An exposed β-strand needs partners for its backbone hydrogen bonds, while the greasy and charged side chains around it need different company. That was the problem posed by this site on the ketosynthase family 3 (KS3) domain-containing protein of Desulfomarina profundi. All structures and binding effects here were a prediction model's presumably reasonable guesses, not measurements.

Target: MMIRAMELAMGEGGLVAGDIDYVNAHATGTEQGDIAEAAAISTAVDRAIPVSSLKGHLGHTLGAAGALELIVLLEMLERQEIIPTRNLGSIDPRCAVVDLVGEKRVANLETVLKNNFALGGVNTSLAIRRRTL

Starting minibinder: DAEAELRRAAREFARSLKRLLRKLGYRVTRVEIFQEGAILFIRIRIEPDPDSDSDSDYEINPSLEGESSEAVVRYLLAFMRELEELEELLAQ

Structure prediction before any mutation:
């Protein structure tokens, strides 16, 4: 389900795994859910890609978190910076299959994924591509 | 008829997102909706406000798959409600 959602978003956008620069994770803070998502991201993108979650900053609300996260992602793309996971402490080794971003990071961001999984039985992934004119 | 309901919900969702993006200064130049059974794809192209210094545009491609078309419709309506609430906050 998680892998398929990301693959559907990439395929619709004409994108392959190598095009993805960053994933904004669903990551609600449950240990088992975060481990499963990290594994799914690593599988779908096939490398240790930068990952962070905005829910530590914004909270977790159904729907509204999705809209606010989208707005913040557009800002990240404008500024070319990754907003880190808030309060990222020690990293579970099972999550280390991805590059968990714990501090603000300058990055070359052109194409990103935003994940929202298992909300009311729906998995979504959203590809956002920045195009310089 | 479930497919028709899904497409209707997708159009309303796209309209709500378009309104929010416009209030934030983006120009929505293209919206396309594709449906394959219970899988919904939306493609949205946006550009910064022509008065801004930005020389970039964006393509946003949500894909949504649920257990059923009804599950996807419920998700879209909930998300659309949250977009409307955010839009109202920005208008104040």
């Amino acid at each position: 389900m998680m892998i398929r959602a990301m693959e559907l978003a990439m395929g619709e956008g004409g994108l392959v795994a190598g095009d993805i620069d960053y994933v904004n994770a669903h990551a609600t803070g449950t240990e088992q859910g975060d481990i499963a998502e990290a594994a799914a991201i690593s599988t779908a993108v096939d490398r240790a890609i930068p990952v962070s979650s905005l829910k530590g900053h914004l909270g977790h609300t159904l729907g509204a978190a999705g809209a606010l996260e989208l707005i913040v992602l557009l800002e990240m793309l404008e500024r070319q910076e990754i907003i880190p996971t808030r309060n990222l402490g020690s990293i579970d080794p099972r999550c280390a299959v991805v590059d968990l971003v714990g501090e603000k990071r300058v990055a070359n961001l052109e194409t990103v994924l935003k994940n929202n999984f298992a909300l009311g039985g729906v998995n979504t992934s959203l590809a956002i591509r920045r195009r310089t004119l | 008829d479930a497919e028709a309901e899904l497409r209707r919900a997708a159009r309303e969702f796209a309209r709500s997102l378009k309104r929010l993006l416009r209030k934030l200064g983006y120009r929505v130049t293209r919206v396309e909706i594709f449906q394959e059974g219970a899988i919904l794809f939306i493609r949205i192209r946006i550009e910064p406000d022509p008065d801004s210094d930005s020389d970039s545009d964006y393509e946003i491609n949500p894909s949504l798959e649920g257990e059923s078309s009804e599950a996807v419709v419920r998700y879209l309506l909930a998300f659309m409600r949250e977009l409307e609430e955010l839009e109202e906050l920005l208008a104040q």

The binder laid its third strand along target residues 121 to 131, with two helices covering the neighbouring surface. Each design modified the best binder so far, the template.

The first design put leucine in place of Pro62, a third-strand residue resting on target Leu126. It was predicted to be advantageous and became the template. Leucine kept that contact, and binder Ile39 and Tyr58 gained hydrophobic packing. Leucine probably suited a strand better than proline, which lacks a backbone NH.

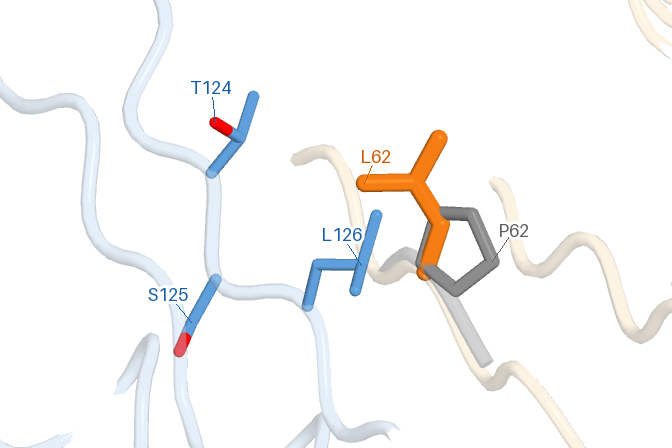
Leucine in place of Pro62 near target Thr124, Ser125 and Leu126, with the old side chain gray, the new orange and the target blue. Throughout, dashed lines are the polar contacts of just the one model drawn; the text goes by what most predictions agree on, which may be fewer bonds.

Next came prolines in place of loop residues Ser54 and Asp57, and glycine in place of strand residue Ser63. Ser54 had no steady partner, Asp57 paired with target Arg131, and Ser63 touched target Ala5, Leu8, Ala9 and Ser125. The set was predicted to be tolerated, without gain. Pro57 moved against target Ile128, while Gly63 kept only its backbone pairing with Ser125.

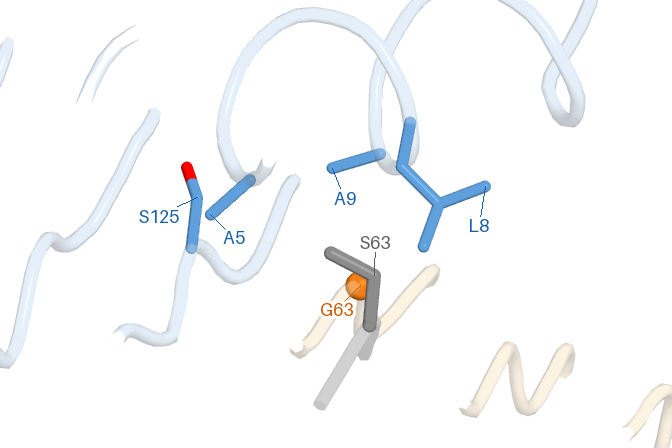
Glycine in place of Ser63, by target Ala5, Leu8, Ala9 and Ser125.

Proline in place of Asp57, the partner of target Arg131, was then tried alone. The score was essentially unchanged. Proline retained the backbone bond and packing and reached target Leu133, suggesting that the acid was dispensable.

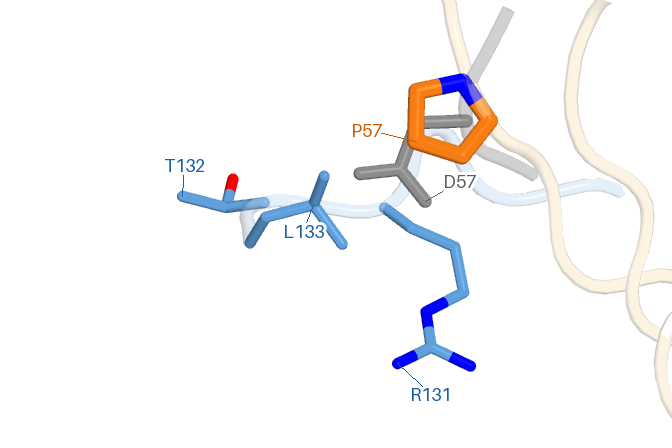
Proline in place of Asp57, by target Arg131 and Leu133.

Glycine in place of Ser63, whose side chain met the target's first helix, was also tested singly. It was predicted to be neutral. Those helix contacts vanished, but pairing with target Ser125 survived and apparently sufficed.

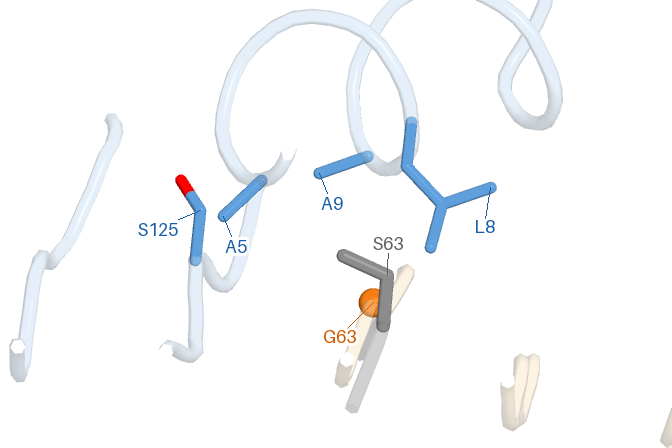
Glycine in place of Ser63, facing target Ala5, Leu8, Ala9 and Ser125.

On the second strand, lysine went in place of Arg43, which bound both the backbone and the carboxylate of target Glu12. The prediction was for little change. Lysine kept only the backbone bond, so the salt bridge seemed to add little.

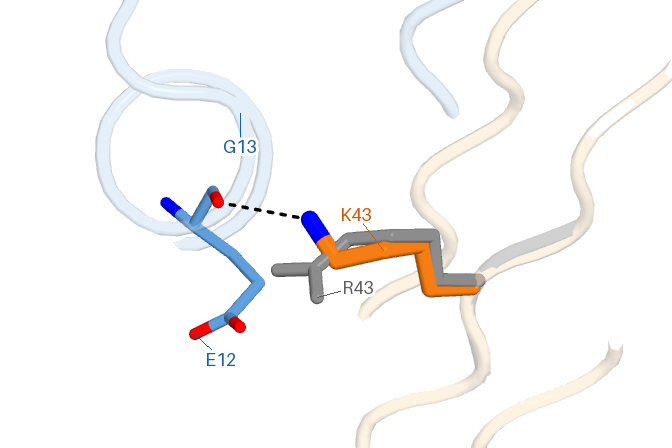
Lysine in place of Arg43, by target Glu12 and Gly13.

Another design had tyrosine in place of Arg45, glutamate in place of Asp57 and histidine in place of Glu59. Arg45 and Asp57 had touched target Arg131, and Glu59 formed a salt bridge with target Arg129. Together they were predicted to be tolerated. Both backbone pairings persisted, and removing the repulsion between Arg45 and target Arg131 may have offset the lost bridge.

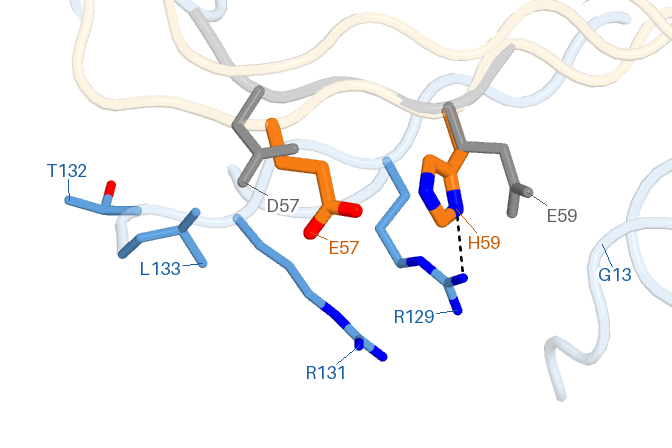
Glutamate in place of Asp57 and histidine in place of Glu59, by target Arg129 and Arg131.

Asparagine in place of Phe34 altered a first-strand residue that only grazed target Glu12. The design scored level with the template. Asparagine was equally remote, as befitted a peripheral position.

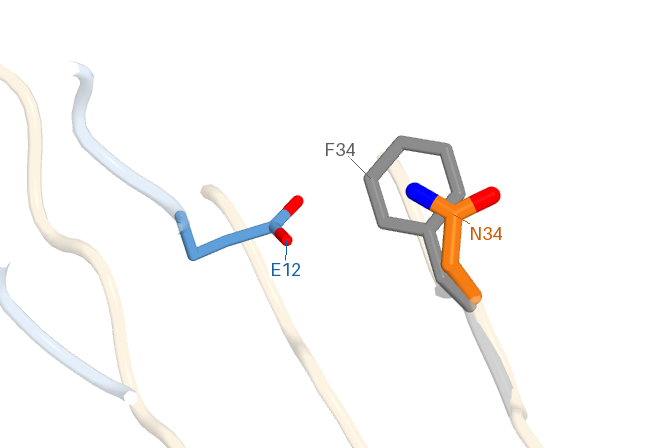
Asparagine in place of Phe34, near target Glu12.

Methionine in place of Leu24 was combined with leucine in place of Glu65 and alanine in place of Gly66. The originals respectively packed against target Ile71, bridged to Arg4, and brushed Gly121 and Val122. This design was inferior by the score. Met24 kept its partner, Leu65 traded the salt bridge for packing on the target's first helix, and Ala66 met target Val122. Binder Glu67 lost its backbone bond to target Gly121, so the strand's end may have been displaced.

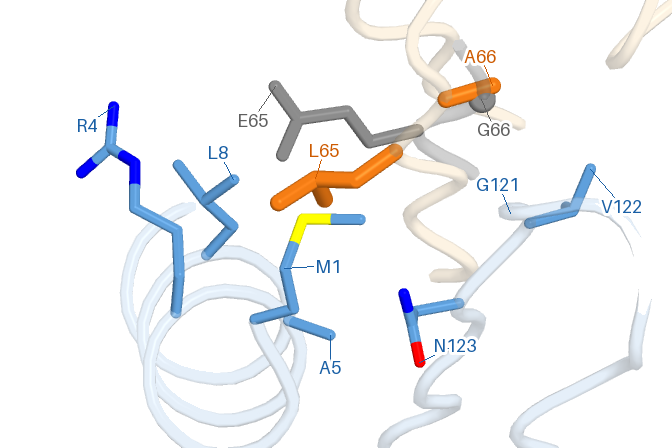
Leucine in place of Glu65 and alanine in place of Gly66, by target Arg4, Leu8 and Val122.

Serine in place of Glu65 changed only the residue that bridged to target Arg4 and paired with Asn123. It was predicted to be tolerated. Just the backbone pairing remained, making the lost salt bridge an unlikely sole cause of the preceding decline.

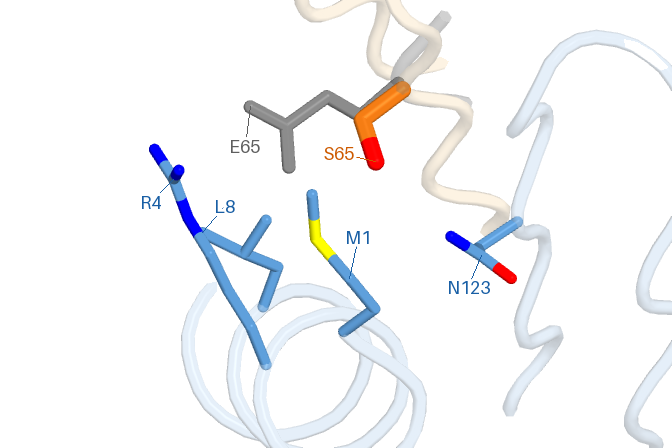
Serine in place of Glu65, by target Arg4 and Asn123.

The third strand then received asparagine in place of Glu59, tyrosine in place of Ile60 and phenylalanine in place of Leu62. Glu59 had bridged to target Arg129, while the other two covered target Leu126, with Ile60 also on Ile128. The combination was predicted to be damaging. The bridge disappeared, Tyr60 reached target Leu74, and binder Tyr58 lost packing. Two added rings may have crowded this face, though no substitution was isolated.

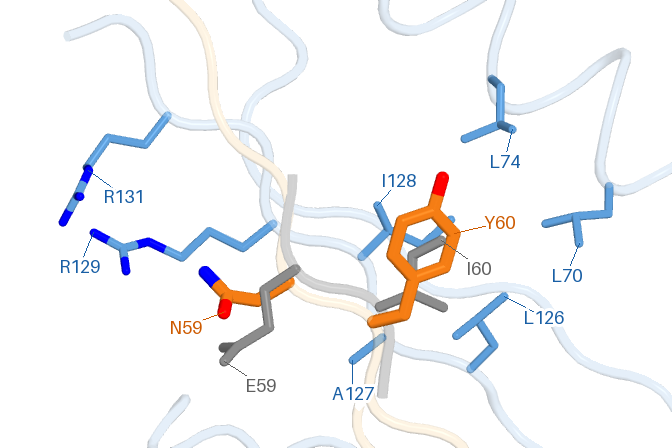
Asparagine in place of Glu59 and tyrosine in place of Ile60, by target Leu74, Leu126, Ile128 and Arg129.

Tyrosine in place of Ile60 returned, with glutamate in place of Leu17 and arginine in place of Phe41. Ile60 had covered target Leu126 and Ile128, Leu17 touched Leu70, and Phe41 lay on Leu8 and Glu12. No net change was predicted. All three shed hydrophobic contact, perhaps balanced by a salt bridge from Arg41 to target Glu12.

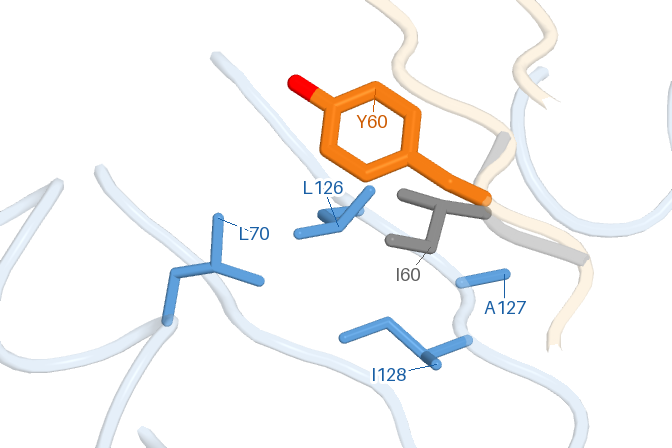
Tyrosine in place of Ile60, by target Leu126 and Ile128.

A further design carried glutamate in place of Asn61, leucine in place of Ala78 and histidine in place of Glu82. Asn61 paired with target Ala127; in the second helix, Ala78 had no steady partner and Glu82 met target Ala64 and Ala67. These were predicted to be tolerated. The pairing held, Leu78 stayed clear, and His82 lay on target Gly63 and Ala64, apparently an adequate exchange.

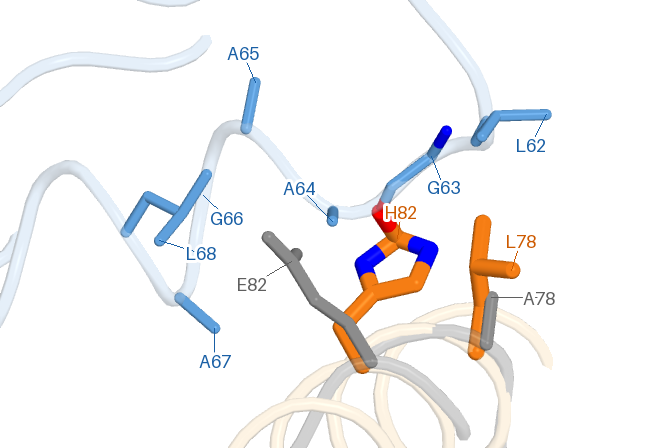
Leucine in place of Ala78 and histidine in place of Glu82, by target Gly63, Ala64 and Ala67.

Proline in place of Asp57 and glycine in place of Ser63 were joined by alanine in place of Val72. The old residues had met, respectively, target Arg131, the target's first helix and Ser125, and, faintly, Val122. The design was superior by the score, and all three entered the template. Backbone pairing held and Ala72 remained marginal, while binder Leu20 gained target Ile71, Tyr26 bonded to Glu78 and Phe41 shifted from Leu8 to Gly13. The binder may have settled differently, since neither proline nor glycine had helped alone.

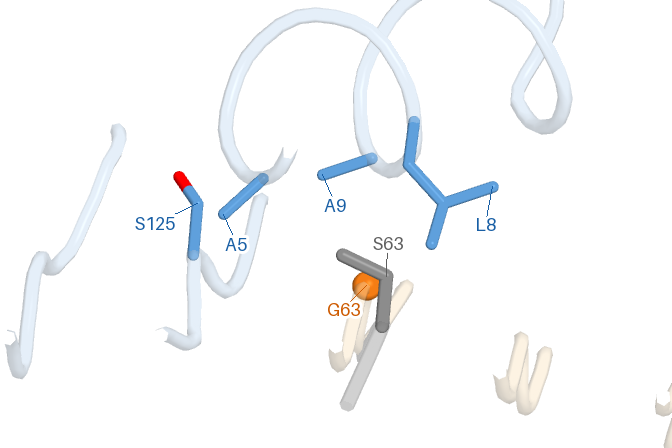
Glycine in place of Ser63, opposite target Ala5, Leu8, Ala9 and Ser125.

Serine was then restored in place of Gly63, which had only paired with target Ser125. The reversal was predicted to be damaging. Serine regained hydrogen bonds and packing on the target's first helix, but binder Phe41 left target Gly13. Glycine evidently mattered in this background, perhaps by allowing a closer fit.

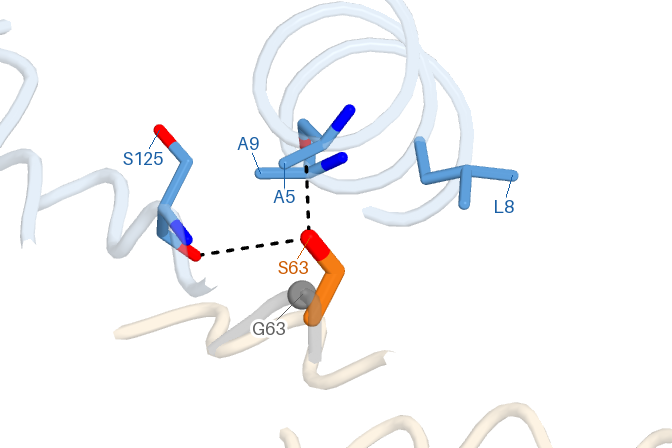
Serine in place of Gly63, by target Ala5, Leu8, Ala9 and Ser125.

Valine went in place of Glu59, which now paired with target Arg129 and packed against Arg131. By the score, the result was inferior. Only the pairing survived, and the binder's first helix lost contacts with target Leu70 and Ile71. Valine may have shifted the fit; lost charge was an incomplete explanation, since histidine had been tolerated in an earlier combination.

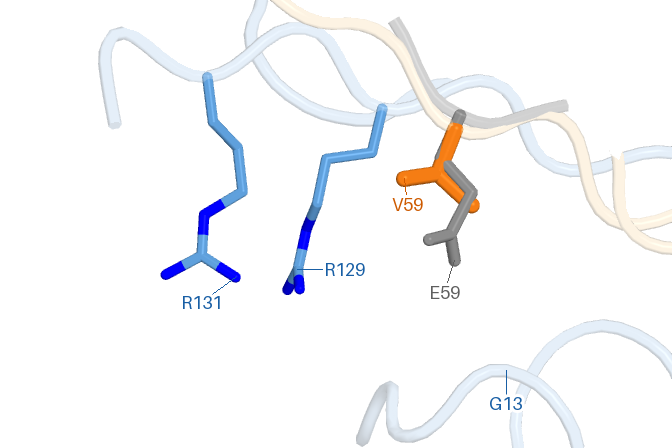
Valine in place of Glu59, by target Arg129 and Arg131.

Lysine in place of Leu21 accompanied tyrosine in place of Phe41 and aspartate in place of Glu82. Leu21 had skimmed target Leu74, Phe41 covered Glu12 and Gly13, and Glu82 hydrogen-bonded to the target backbone from Ala64 to Ala67. The prediction was severely damaging. Lys21 made no steady contact, Tyr41 moved to target Arg4 and Leu8, and the shorter Asp82 held only Ala64. Packing on target Leu70 and Ile71 also vanished, suggesting a broad shift with no single identifiable cause.

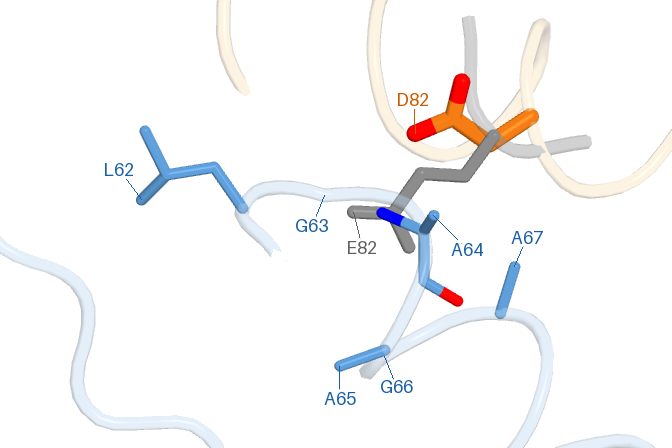
Aspartate in place of Glu82, by target Ala64, Ala65, Gly66 and Ala67.

Proline in place of Tyr26, arginine in place of Tyr58 and arginine in place of Glu67 came next. Both tyrosines had bonded to target Glu78, Tyr58 also packed against Leu74, Leu77, Ile128 and Arg130, and Glu67 paired with Gly121. This design was far inferior by the score. No reliable pose emerged, so the contacts could not explain it, although a charge in Tyr58's largely hydrophobic niche was a plausible contributor.

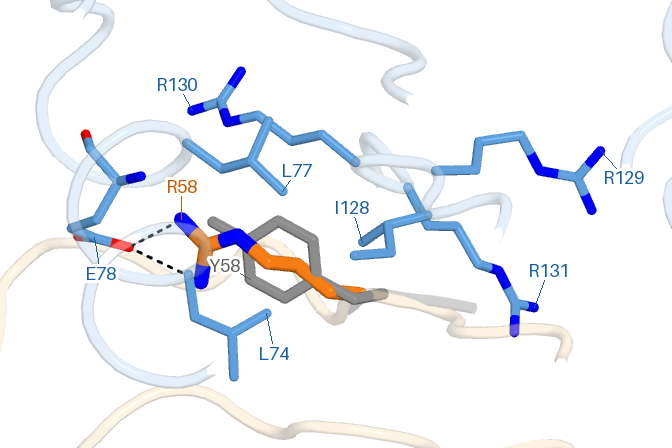
Arginine in place of Tyr58, by target Leu74, Leu77, Glu78, Ile128 and Arg130.

Tyrosines in place of Leu62 and Gly63 were combined with asparagine in place of Gly66. The originals respectively covered target Thr124 and Leu126, paired with Ser125, and brushed Gly121 and Val122. The set was predicted to be strongly damaging. Tyr62 kept its partners, Tyr63 pressed on target Leu8 and Ala9, and Asn66 on Val122, while binder Glu67 lost its bond to target Gly121. The added bulk probably pried the strand's end away.

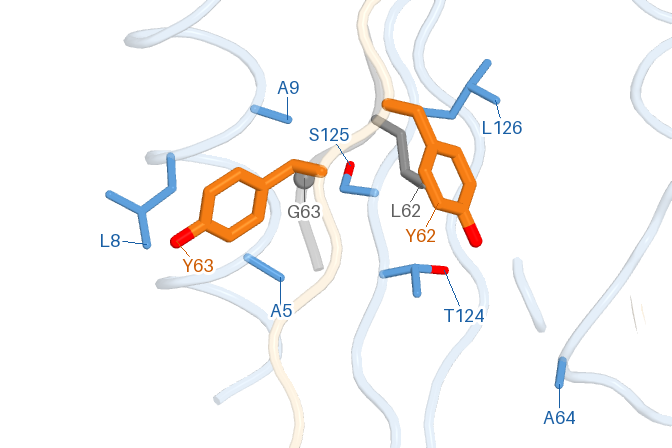
Tyrosines in place of Leu62 and Gly63, by target Leu8, Ala9, Thr124 and Leu126.

The best design overall carried Pro57, Leu62, Gly63 and Ala72. It was far superior to the start by the score, with a confidently predicted interface.

Final binder: DAEAELRRAAREFARSLKRLLRKLGYRVTRVEIFQEGAILFIRIRIEPDPDSDSDSPYEINLGLEGESSEAAVRYLLAFMRELEELEELLAQ

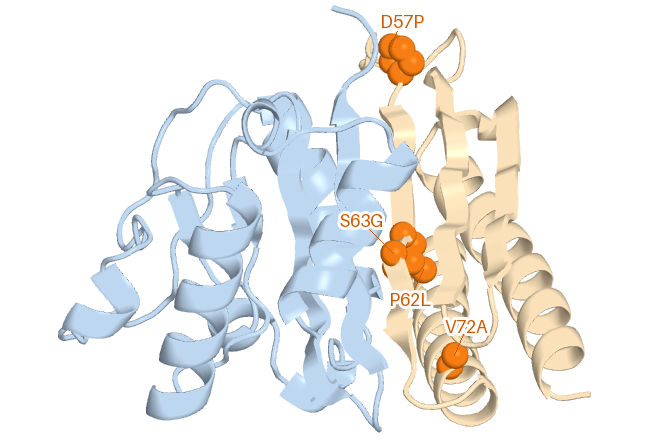
The final complex, with the target pale blue, the binder pale orange and side chains differing from the start as orange spheres.

The predictions favored unbroken backbone pairing from binder positions 57 to 67, with leucine at 62 over target Leu126, glutamate at 59 and, alongside Pro57 and Ala72, glycine at 63. Around that strand, the best model placed Tyr58 by target Leu74 and Glu78, Ile60 on Leu126 and Ile128, Tyr75 on Val122 and Thr124, helical leucines over Leu70 and Ile71, and Glu82 against the backbone of target residues 64 to 67. Salt bridges from positions 43 and 65 appeared optional. The predictions argued against valine at 59 and, on evidence from combined substitutions only, against rings at 62 and 63, side chains at 66, shortening Glu82, or replacing Tyr26 and Tyr58.